Antibody Fv design against an Actinomycetospora ANTAR domain-containing protein

The target is an ANTAR domain-containing protein from Actinomycetospora: MSDTAAGQVLPPHAITSATGILMERYDCTEDDATEVLIDWSLRTGVGLTDVVAWLIKDARSVPAGS

The starting Fv, numbered sequentially along each chain, is: VH: EVQLQQSGAELVKPGASVKLSCKASGYTFTDYIMYWVKQRPGQGPEWIGEIDPETGDTKFNEKFKSKATLTVDKSSSTAYIQLSSLTSEDSAVYYCSSTLQGVIPGELLEYWGQGTTLTVSS VL: DVVMTQTPKFLLVSAGDRVTITCKASQSILVALAWYQQKPGQSPKLLIYYAIFRYTGVPDRFTGSGYGTDFTFTISAVQAEDLAVYFCQQERYLPYTFGGGTKLEIK

A model of the two together, with the target as the first chain:
Amino acid sequence: MSDTAAGQVLPPHAITSATGILMERYDCTEDDATEVLIDWSLRTGVGLTDVVAWLIKDARSVPAGS
Amino acid sequence: EVQLQQSGAELVKPGASVKLSCKASGYTFTDYIMYWVKQRPGQGPEWIGEIDPETGDTKFNEKFKSKATLTVDKSSSTAYIQLSSLTSEDSAVYYCSSTLQGVIPGELLEYWGQGTTLTVSS
Amino acid sequence: DVVMTQTPKFLLVSAGDRVTITCKASQSILVALAWYQQKPGQSPKLLIYYAIFRYTGVPDRFTGSGYGTDFTFTISAVQAEDLAVYFCQQERYLPYTFGGGTKLEIK
Repeated sequence: MSDTAAGQVLPPHAITSATGILMERYDCTEDDATEVLIDWSLRTGVGLTDVVAWLIKDARSVPAGS
Repeated sequence: EVQLQQSGAELVKPGASVKLSCKASGYTFTDYIMYWVKQRPGQGPEWIGEIDPETGDTKFNEKFKSKATLTVDKSSSTAYIQLSSLTSEDSAVYYCSSTLQGVIPGELLEYWGQGTTLTVSS
Repeated sequence: DVVMTQTPKFLLVSAGDRVTITCKASQSILVALAWYQQKPGQSPKLLIYYAIFRYTGVPDRFTGSGYGTDFTFTISAVQAEDLAVYFCQQERYLPYTFGGGTKLEIK
């Protein structure tokens, strides 16, 4: 009953944006990119939402095609 | 400015023990893990282990678990590595290193001390 | 332990050349790879983390790439000041093992 609002579930577009960035940067699959996000969250102790937010912010501060 | 200042070179005899120090400044010592690295000439570095200065908890490369003891002194912001039962294989430069923990990046060897040269004469 | 095989062990190049150094992990480390520069008589300096991110102040001629087991470090146009030994390090599995190093000399 609380599985959508109370969990650590990110908005679908944020997750898709983050995996897309990782797929492009690392030339890896979407499953690989998801594993990277989860690994970063586990290694840092930072929630997945914050990892995704950081990655999206980082991508916006780097010129496209760099 | 973050600085890690290590103790001076040591010349010791086989079978002895030595304690090397690493004094941290420019950041909150107890907030960040302290790492130790061994580097022999012409070889890649070896990760020895780490200590959490707040709790004293350690993790080790199993290769060094019986060789090295890691401690800290919170009041002086100083980390120590004690190396026991020294042999010529322990002759190396020993580095301390620390990294900021945060959202991103994770654990890295971001700041490095200048290194302490240990020579074990045979 | 994860074995990091770094190649080549030695490079002699001219200023302006492109340098490529590789590290291969004995098992997948995802992207948990860092690159360090160690100039003669100095401690190592972090250049690249998470395989591709440049550390603060690192010039953009230094780049990294790779995923899984195969990683590449590139200097796009080598300068005389780049004379150093370069190391990779994996940080996914304890102990965090290093590559054997690549000595770069500029003629």

All structures here, and all judgments of whether a substitution strengthens, weakens or preserves binding, are computed rather than measured.

Predicted affinity class for VL L30E+I52P: severely compromised. In the starting design, which is the first template, VL L30 in CDR-L1 lies against target E35 and D39, and VL I52 in CDR-L2 rests on target R25 and Y26. The candidate cannot be placed reliably, so its contacts are unknown. Glutamate beside these acidic residues may be repelled, and proline may strain CDR-L2, but the two effects cannot be separated. The template stays.

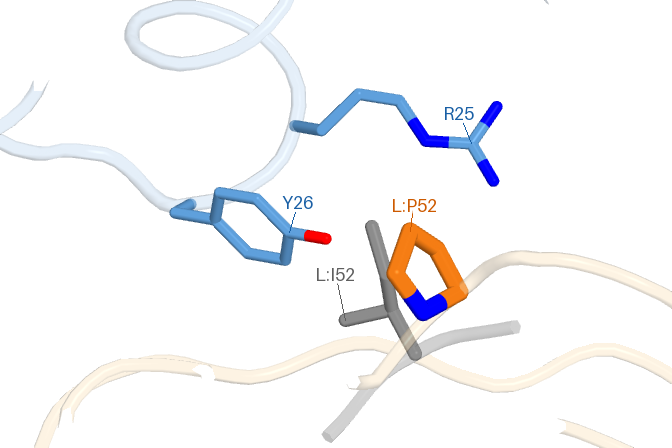
VL I52P with target R25 and Y26; close-ups show the old side chain in gray, the new one in orange and target residues in blue. Here and below, any dashes link polar atoms that lie close in one sampled model; the text follows the consensus of the predictions, so the two can differ.

Incorporating VH I104L and VL L30V+F53L is predicted to reduce affinity. VH I104 in CDR-H3 touches target W54, while VL F53 in CDR-L2 sits against target W40, W54 and D58. All three replacements remain hydrophobic, but valine shortens the reach of VL 30 toward target E35 and D39, and leucine removes the aromatic ring at VL 53. With no dependable model of the complex, either is only a possible cause. The candidate is dropped.

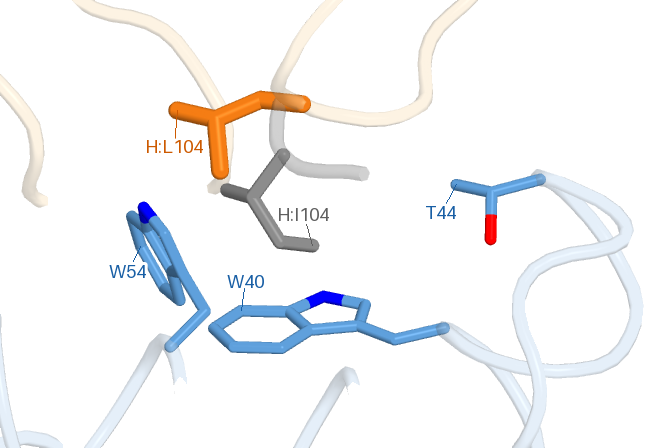
VH I104L with target W40, T44 and W54.

Carrying VH E107G and VL L94I+Y96F, the binder is expected to attach less firmly. VH E107 in CDR-H3 only grazes target R43, and VL L94 and Y96 in CDR-L3 make no lasting contact with the target. The old contacts therefore explain little, and the new binding position is uncertain. Glycine might loosen CDR-H3 or remove a weak attraction to the arginine. The template is unchanged.

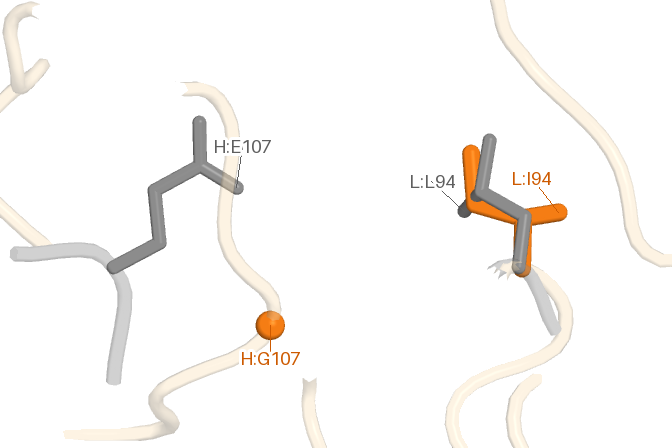
VH E107G and VL L94I, with the candidate laid onto the template's pose and no target residue near enough to draw.

Let's talk about VH G102N and VL L30P+V31T. Together they are predicted to help binding. In CDR-L1, VL T31 keeps valine's contacts with target Y26, V36 and W40 and adds a hydrogen bond to W40. Threonine has nearly the shape of valine but carries a hydroxyl, which plausibly suits a snug site beside a tryptophan. VL P30 gives up the leucine's contacts with target E35 and D39, and VH N102 in CDR-H3 only brushes target T44 and V46.

Elsewhere, VL F53 reaches target L55, and VL R92 in CDR-L3 forms a salt bridge with target D39 while approaching the like-charged target R43. The new hydrogen bond is an appealing explanation, though no substitution is isolated. This candidate becomes the template.

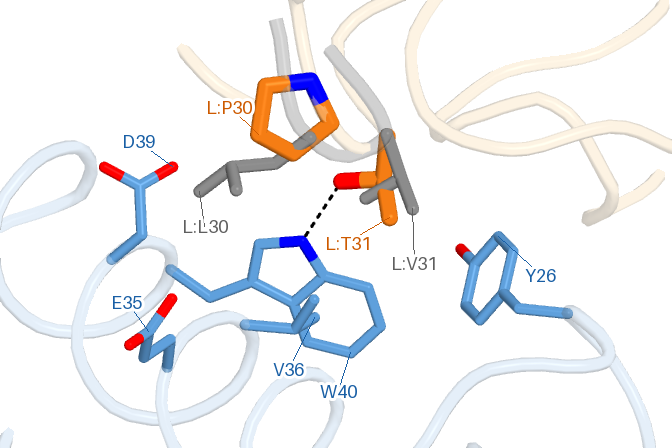
VL V31T and L30P with target Y26, E35, V36, D39 and W40.

Predicted affinity class for VH T55D+N102G: essentially unaltered. VH 55 in CDR-H2 has no persistent target contact with either side chain, and glycine at VH 102 skims target T44 and V46 just as asparagine does. This suggests that the asparagine adds little here and that the preceding gain owes more to the VL changes. The template keeps VH T55 and N102.

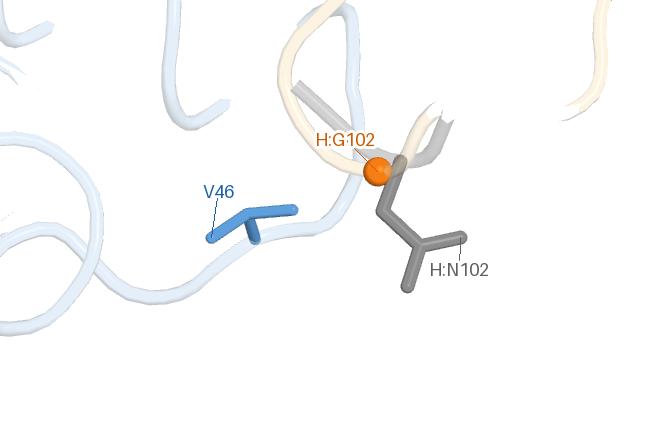
VH N102G with target V46.

Incorporating VH N102T and VL F53M+R92K is expected to cut affinity sharply. In the template, VL F53 meets target W40, W54, L55 and D58, and VL R92 pairs with target D39. Methionine lacks phenylalanine's rigid, flat face, and lysine keeps arginine's charge with fewer ways to hydrogen-bond. Threonine adds a branch near the backbone at the lightly engaged VH 102. No trustworthy pose shows which of these matters, and none is kept.

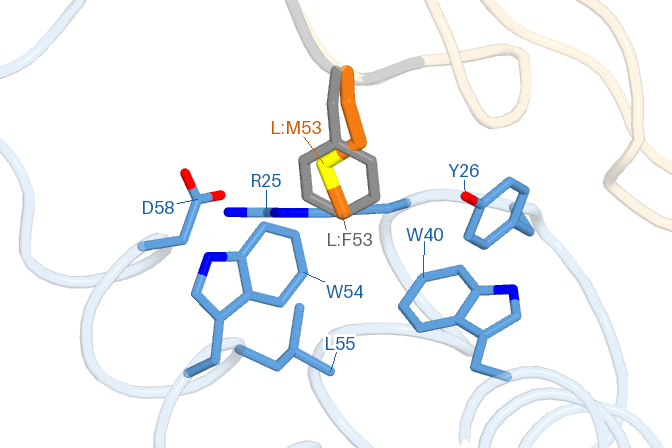
VL F53M with target R25, Y26, W40, W54, L55 and D58.

Carrying VH N102Y and VL A51M, the binder is predicted to attach far less firmly. Both substitutions enlarge residues that only just reach the target: VH N102 near target T44 and V46, and VL A51 of CDR-L2 near target Y26. Slight contact need not mean spare room, so crowding is possible, though the candidate's placement is too uncertain to confirm it. The template stands.

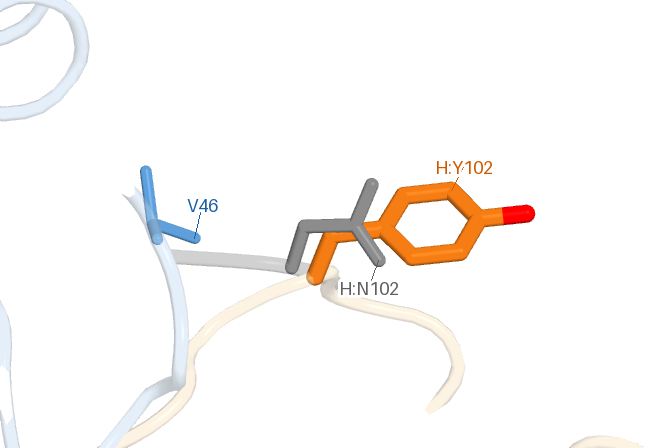
VH N102Y with target V46, the candidate laid onto the template's pose.

Let's talk about VH N102W and VL F53Y. The pair is predicted to hurt binding badly. Tryptophan again brings bulk to the position beside target T44 and V46. Tyrosine preserves the ring at VL 53 but adds a hydroxyl that may be hard to accommodate among target W40, W54 and L55. The complex is not modelled reliably, and either substitution could be responsible. Neither is carried forward.

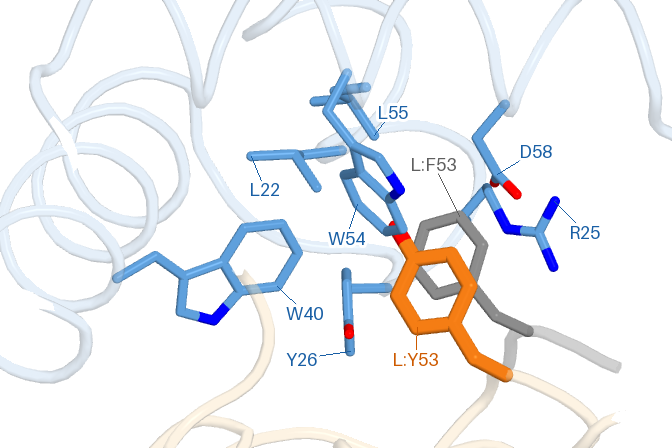
VL F53Y with target L22, R25, Y26, W40, W54, L55 and D58.

Predicted affinity class for VH I104L and VL P30L: improved. In this template VH I104 makes only glancing contact with target T44, whereas leucine settles against target V46, D50 and W54. Branching farther from the backbone may let it fit this largely hydrophobic patch better. VL L30 restores the original contacts with target E35 and D39, and VL R92 regains its salt bridge to E35.

Contact with target W54 passes from VH V103 to VH P105, and VL F53 withdraws from target L55 and D58. The two substitutions share the credit, but the result suggests that VL L30V or F53L was the liability when VH I104L appeared earlier. This candidate is the new template.

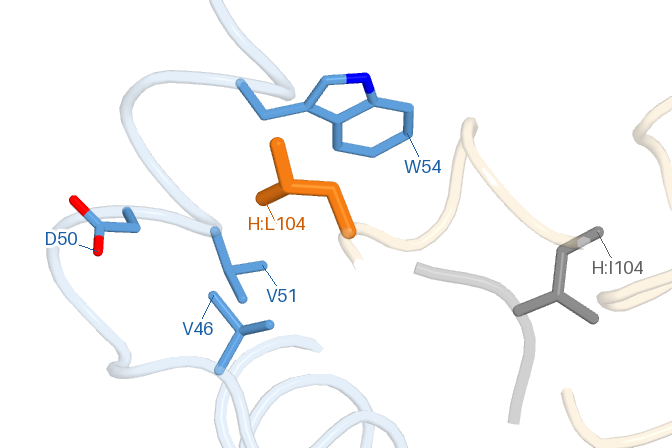
VH I104L with target V46, D50, V51 and W54, the old binder laid onto the new pose.

Incorporating VL A32F+I52P+F53S is predicted to lower affinity greatly. VL 32 in CDR-L1 goes from grazing target R43 to pressing against target D39, W40 and R43, and VL P52 retains the contacts with target R25 and Y26. VL S53, however, loses target W40 and W54 and only brushes target R25, D58 and V62. New contacts from VH L104 to target W40 and T44, and from VL Y50 to target W54, do not rescue the candidate. Losing the VL 53 ring is the most visible likely cause, although crowding or loop strain may contribute. The template stays.

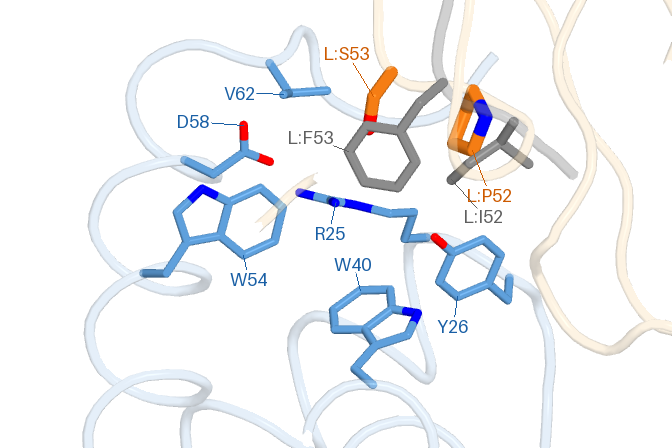
VL F53S and I52P with target R25, Y26, W40, W54, D58 and V62.

Carrying VH N102S+V103Y and VL I52M, the binder is expected to attach much less firmly. In the current template, VH N102 makes a main-chain hydrogen bond with the backbone of target T44, and with serine this fades to a slight touch. VH Y103 reaches target W54, where valine only skimmed target T44 and V46, but VH L104 and P105 both lose W54. VL M52 still meets target R25 and Y26. The tyrosine may be displacing a better CDR-H3 arrangement. The candidate is set aside.

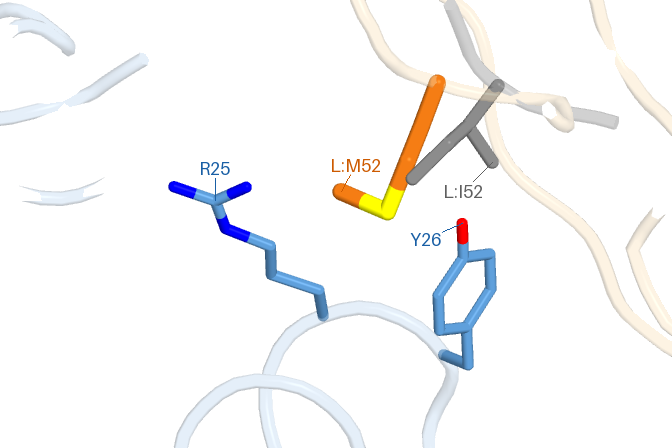
VL I52M with target R25 and Y26.

Let's talk about VH N102T+L104K and VL L30K. This combination is predicted to hurt binding severely. VH T102 loses the backbone hydrogen bond to target T44. VH K104 keeps target W54 but loses V46 and D50, forming no salt bridge with that aspartate. VL K30 does pair with target E35, but VL R92 loses the same partner, so one bridge merely replaces another. VH V103 returns to target W54 and VL F53 to target L55 and D58, without making up the loss. A charge probably suits the VH 104 patch poorly, though it is not tested alone. The template is retained.

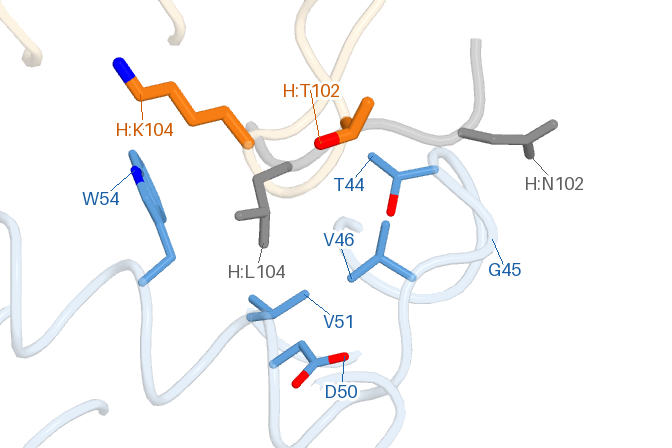
VH L104K and N102T with target T44, G45, V46, D50, V51 and W54.

Predicted affinity class for VL T31P+Y50T+I52K: severely compromised. All three positions contact target Y26 in the template. Proline removes the hydroxyl with which VL T31 can bond to target W40. Threonine removes the ring of VL Y50, a CDR-L2 residue that lies against target W40 and R43 and makes a backbone hydrogen bond to Y26. Lysine at VL 52 puts a positive charge near target R25. Each could be harmful, but no reliable pose emerges to distinguish them, and none is adopted.

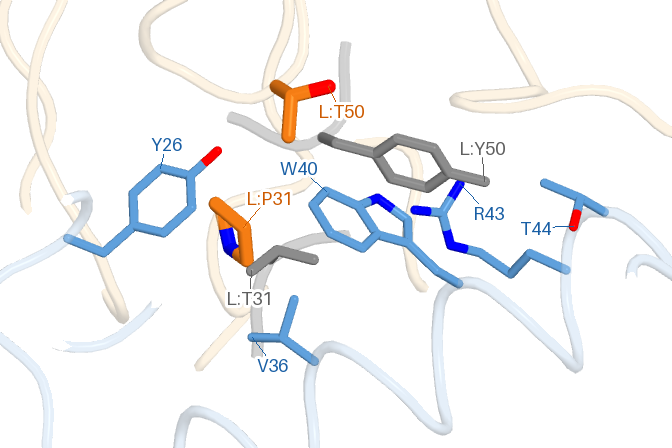
VL Y50T and T31P with target Y26, V36, W40, R43 and T44.

Incorporating VH L109Q and VL Y93S is expected to leave affinity about the same. These CDR-H3 and CDR-L3 positions have no sustained target contact before or after, which probably explains their tolerance. VL R92 switches its salt bridge from target E35 to D39, suggesting that either acid can serve. The template does not change.

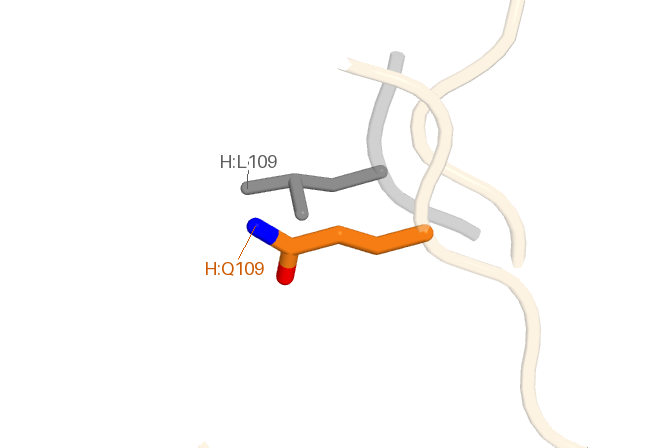
VH L109Q, with no target residue near enough to draw.

Carrying VL A32S+L33V, the binder is predicted to attach far less firmly. VL S32 gains a hydrogen bond to target R43, which alanine only grazes, and neighboring VL 33 stays out of contact. VH V103 takes over target W54 from VH P105, and VL R92 again moves from target E35 to D39. These contacts do not readily explain so large a loss. Valine may disturb the inward packing that supports CDR-L1. The candidate is not kept.

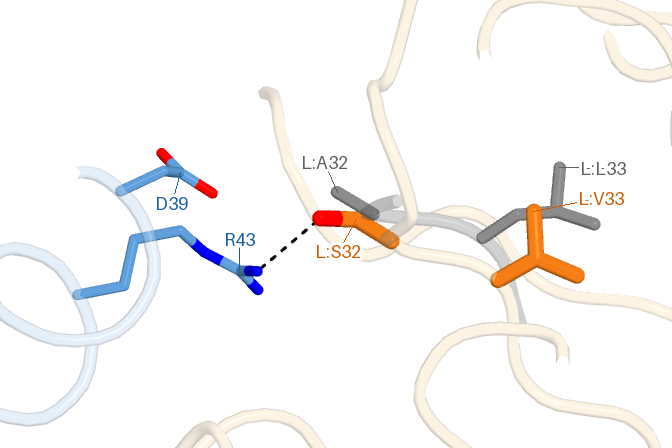
VL A32S and L33V with target D39 and R43.

The best design is the template that came from VH I104L and VL P30L, and its net changes from the start are VH G102N+I104L and VL V31T. It is predicted to bind far better than the starting Fv, with moderate confidence in the modelled interface.

Its sequence is: VH: EVQLQQSGAELVKPGASVKLSCKASGYTFTDYIMYWVKQRPGQGPEWIGEIDPETGDTKFNEKFKSKATLTVDKSSSTAYIQLSSLTSEDSAVYYCSSTLQNVLPGELLEYWGQGTTLTVSS VL: DVVMTQTPKFLLVSAGDRVTITCKASQSILTALAWYQQKPGQSPKLLIYYAIFRYTGVPDRFTGSGYGTDFTFTISAVQAEDLAVYFCQQERYLPYTFGGGTKLEIK

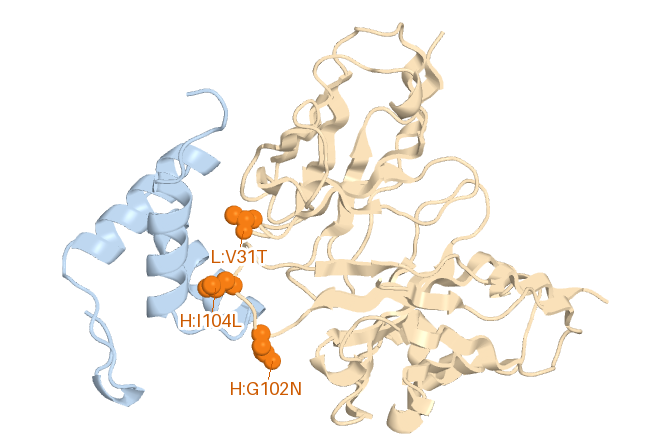
The final complex, with the target in pale blue, the binder in pale orange and side chains that differ from the start as orange spheres.

The predictions favor a binder that covers target Y26, W40 and W54 with closely fitting side chains. On VL, that means a small hydroxyl-bearing residue at 31 for the bond to target W40, aromatic rings at 50 and 53, and isoleucine at 52 against target R25 and Y26. Framework residue VL Y67, never varied, extends this surface over target Y26, C28, D32 and V36. On VH, the favored arrangement has leucine at 104 against target V46, D50 and W54, P105 against target W40, T44 and W54, and the backbone of N102 bonded to target T44. At the charged part of the site, VL L30 lies along target E35 and D39, VL R92 pairs with one of those acids, and VL E91 makes a backbone hydrogen bond to target R43.

The predictions disfavor candidates with bulky residues at VH 102 or 103 or VL 32 or 51, a charge at VH 104 or VL 30, or replacements for VL Y50, I52 or F53. These cautions all come from combined substitutions, so the blame on any one is tentative. An added hydrogen bond or salt bridge does not by itself ensure better predicted binding, especially when the existing packing around target W54 shifts.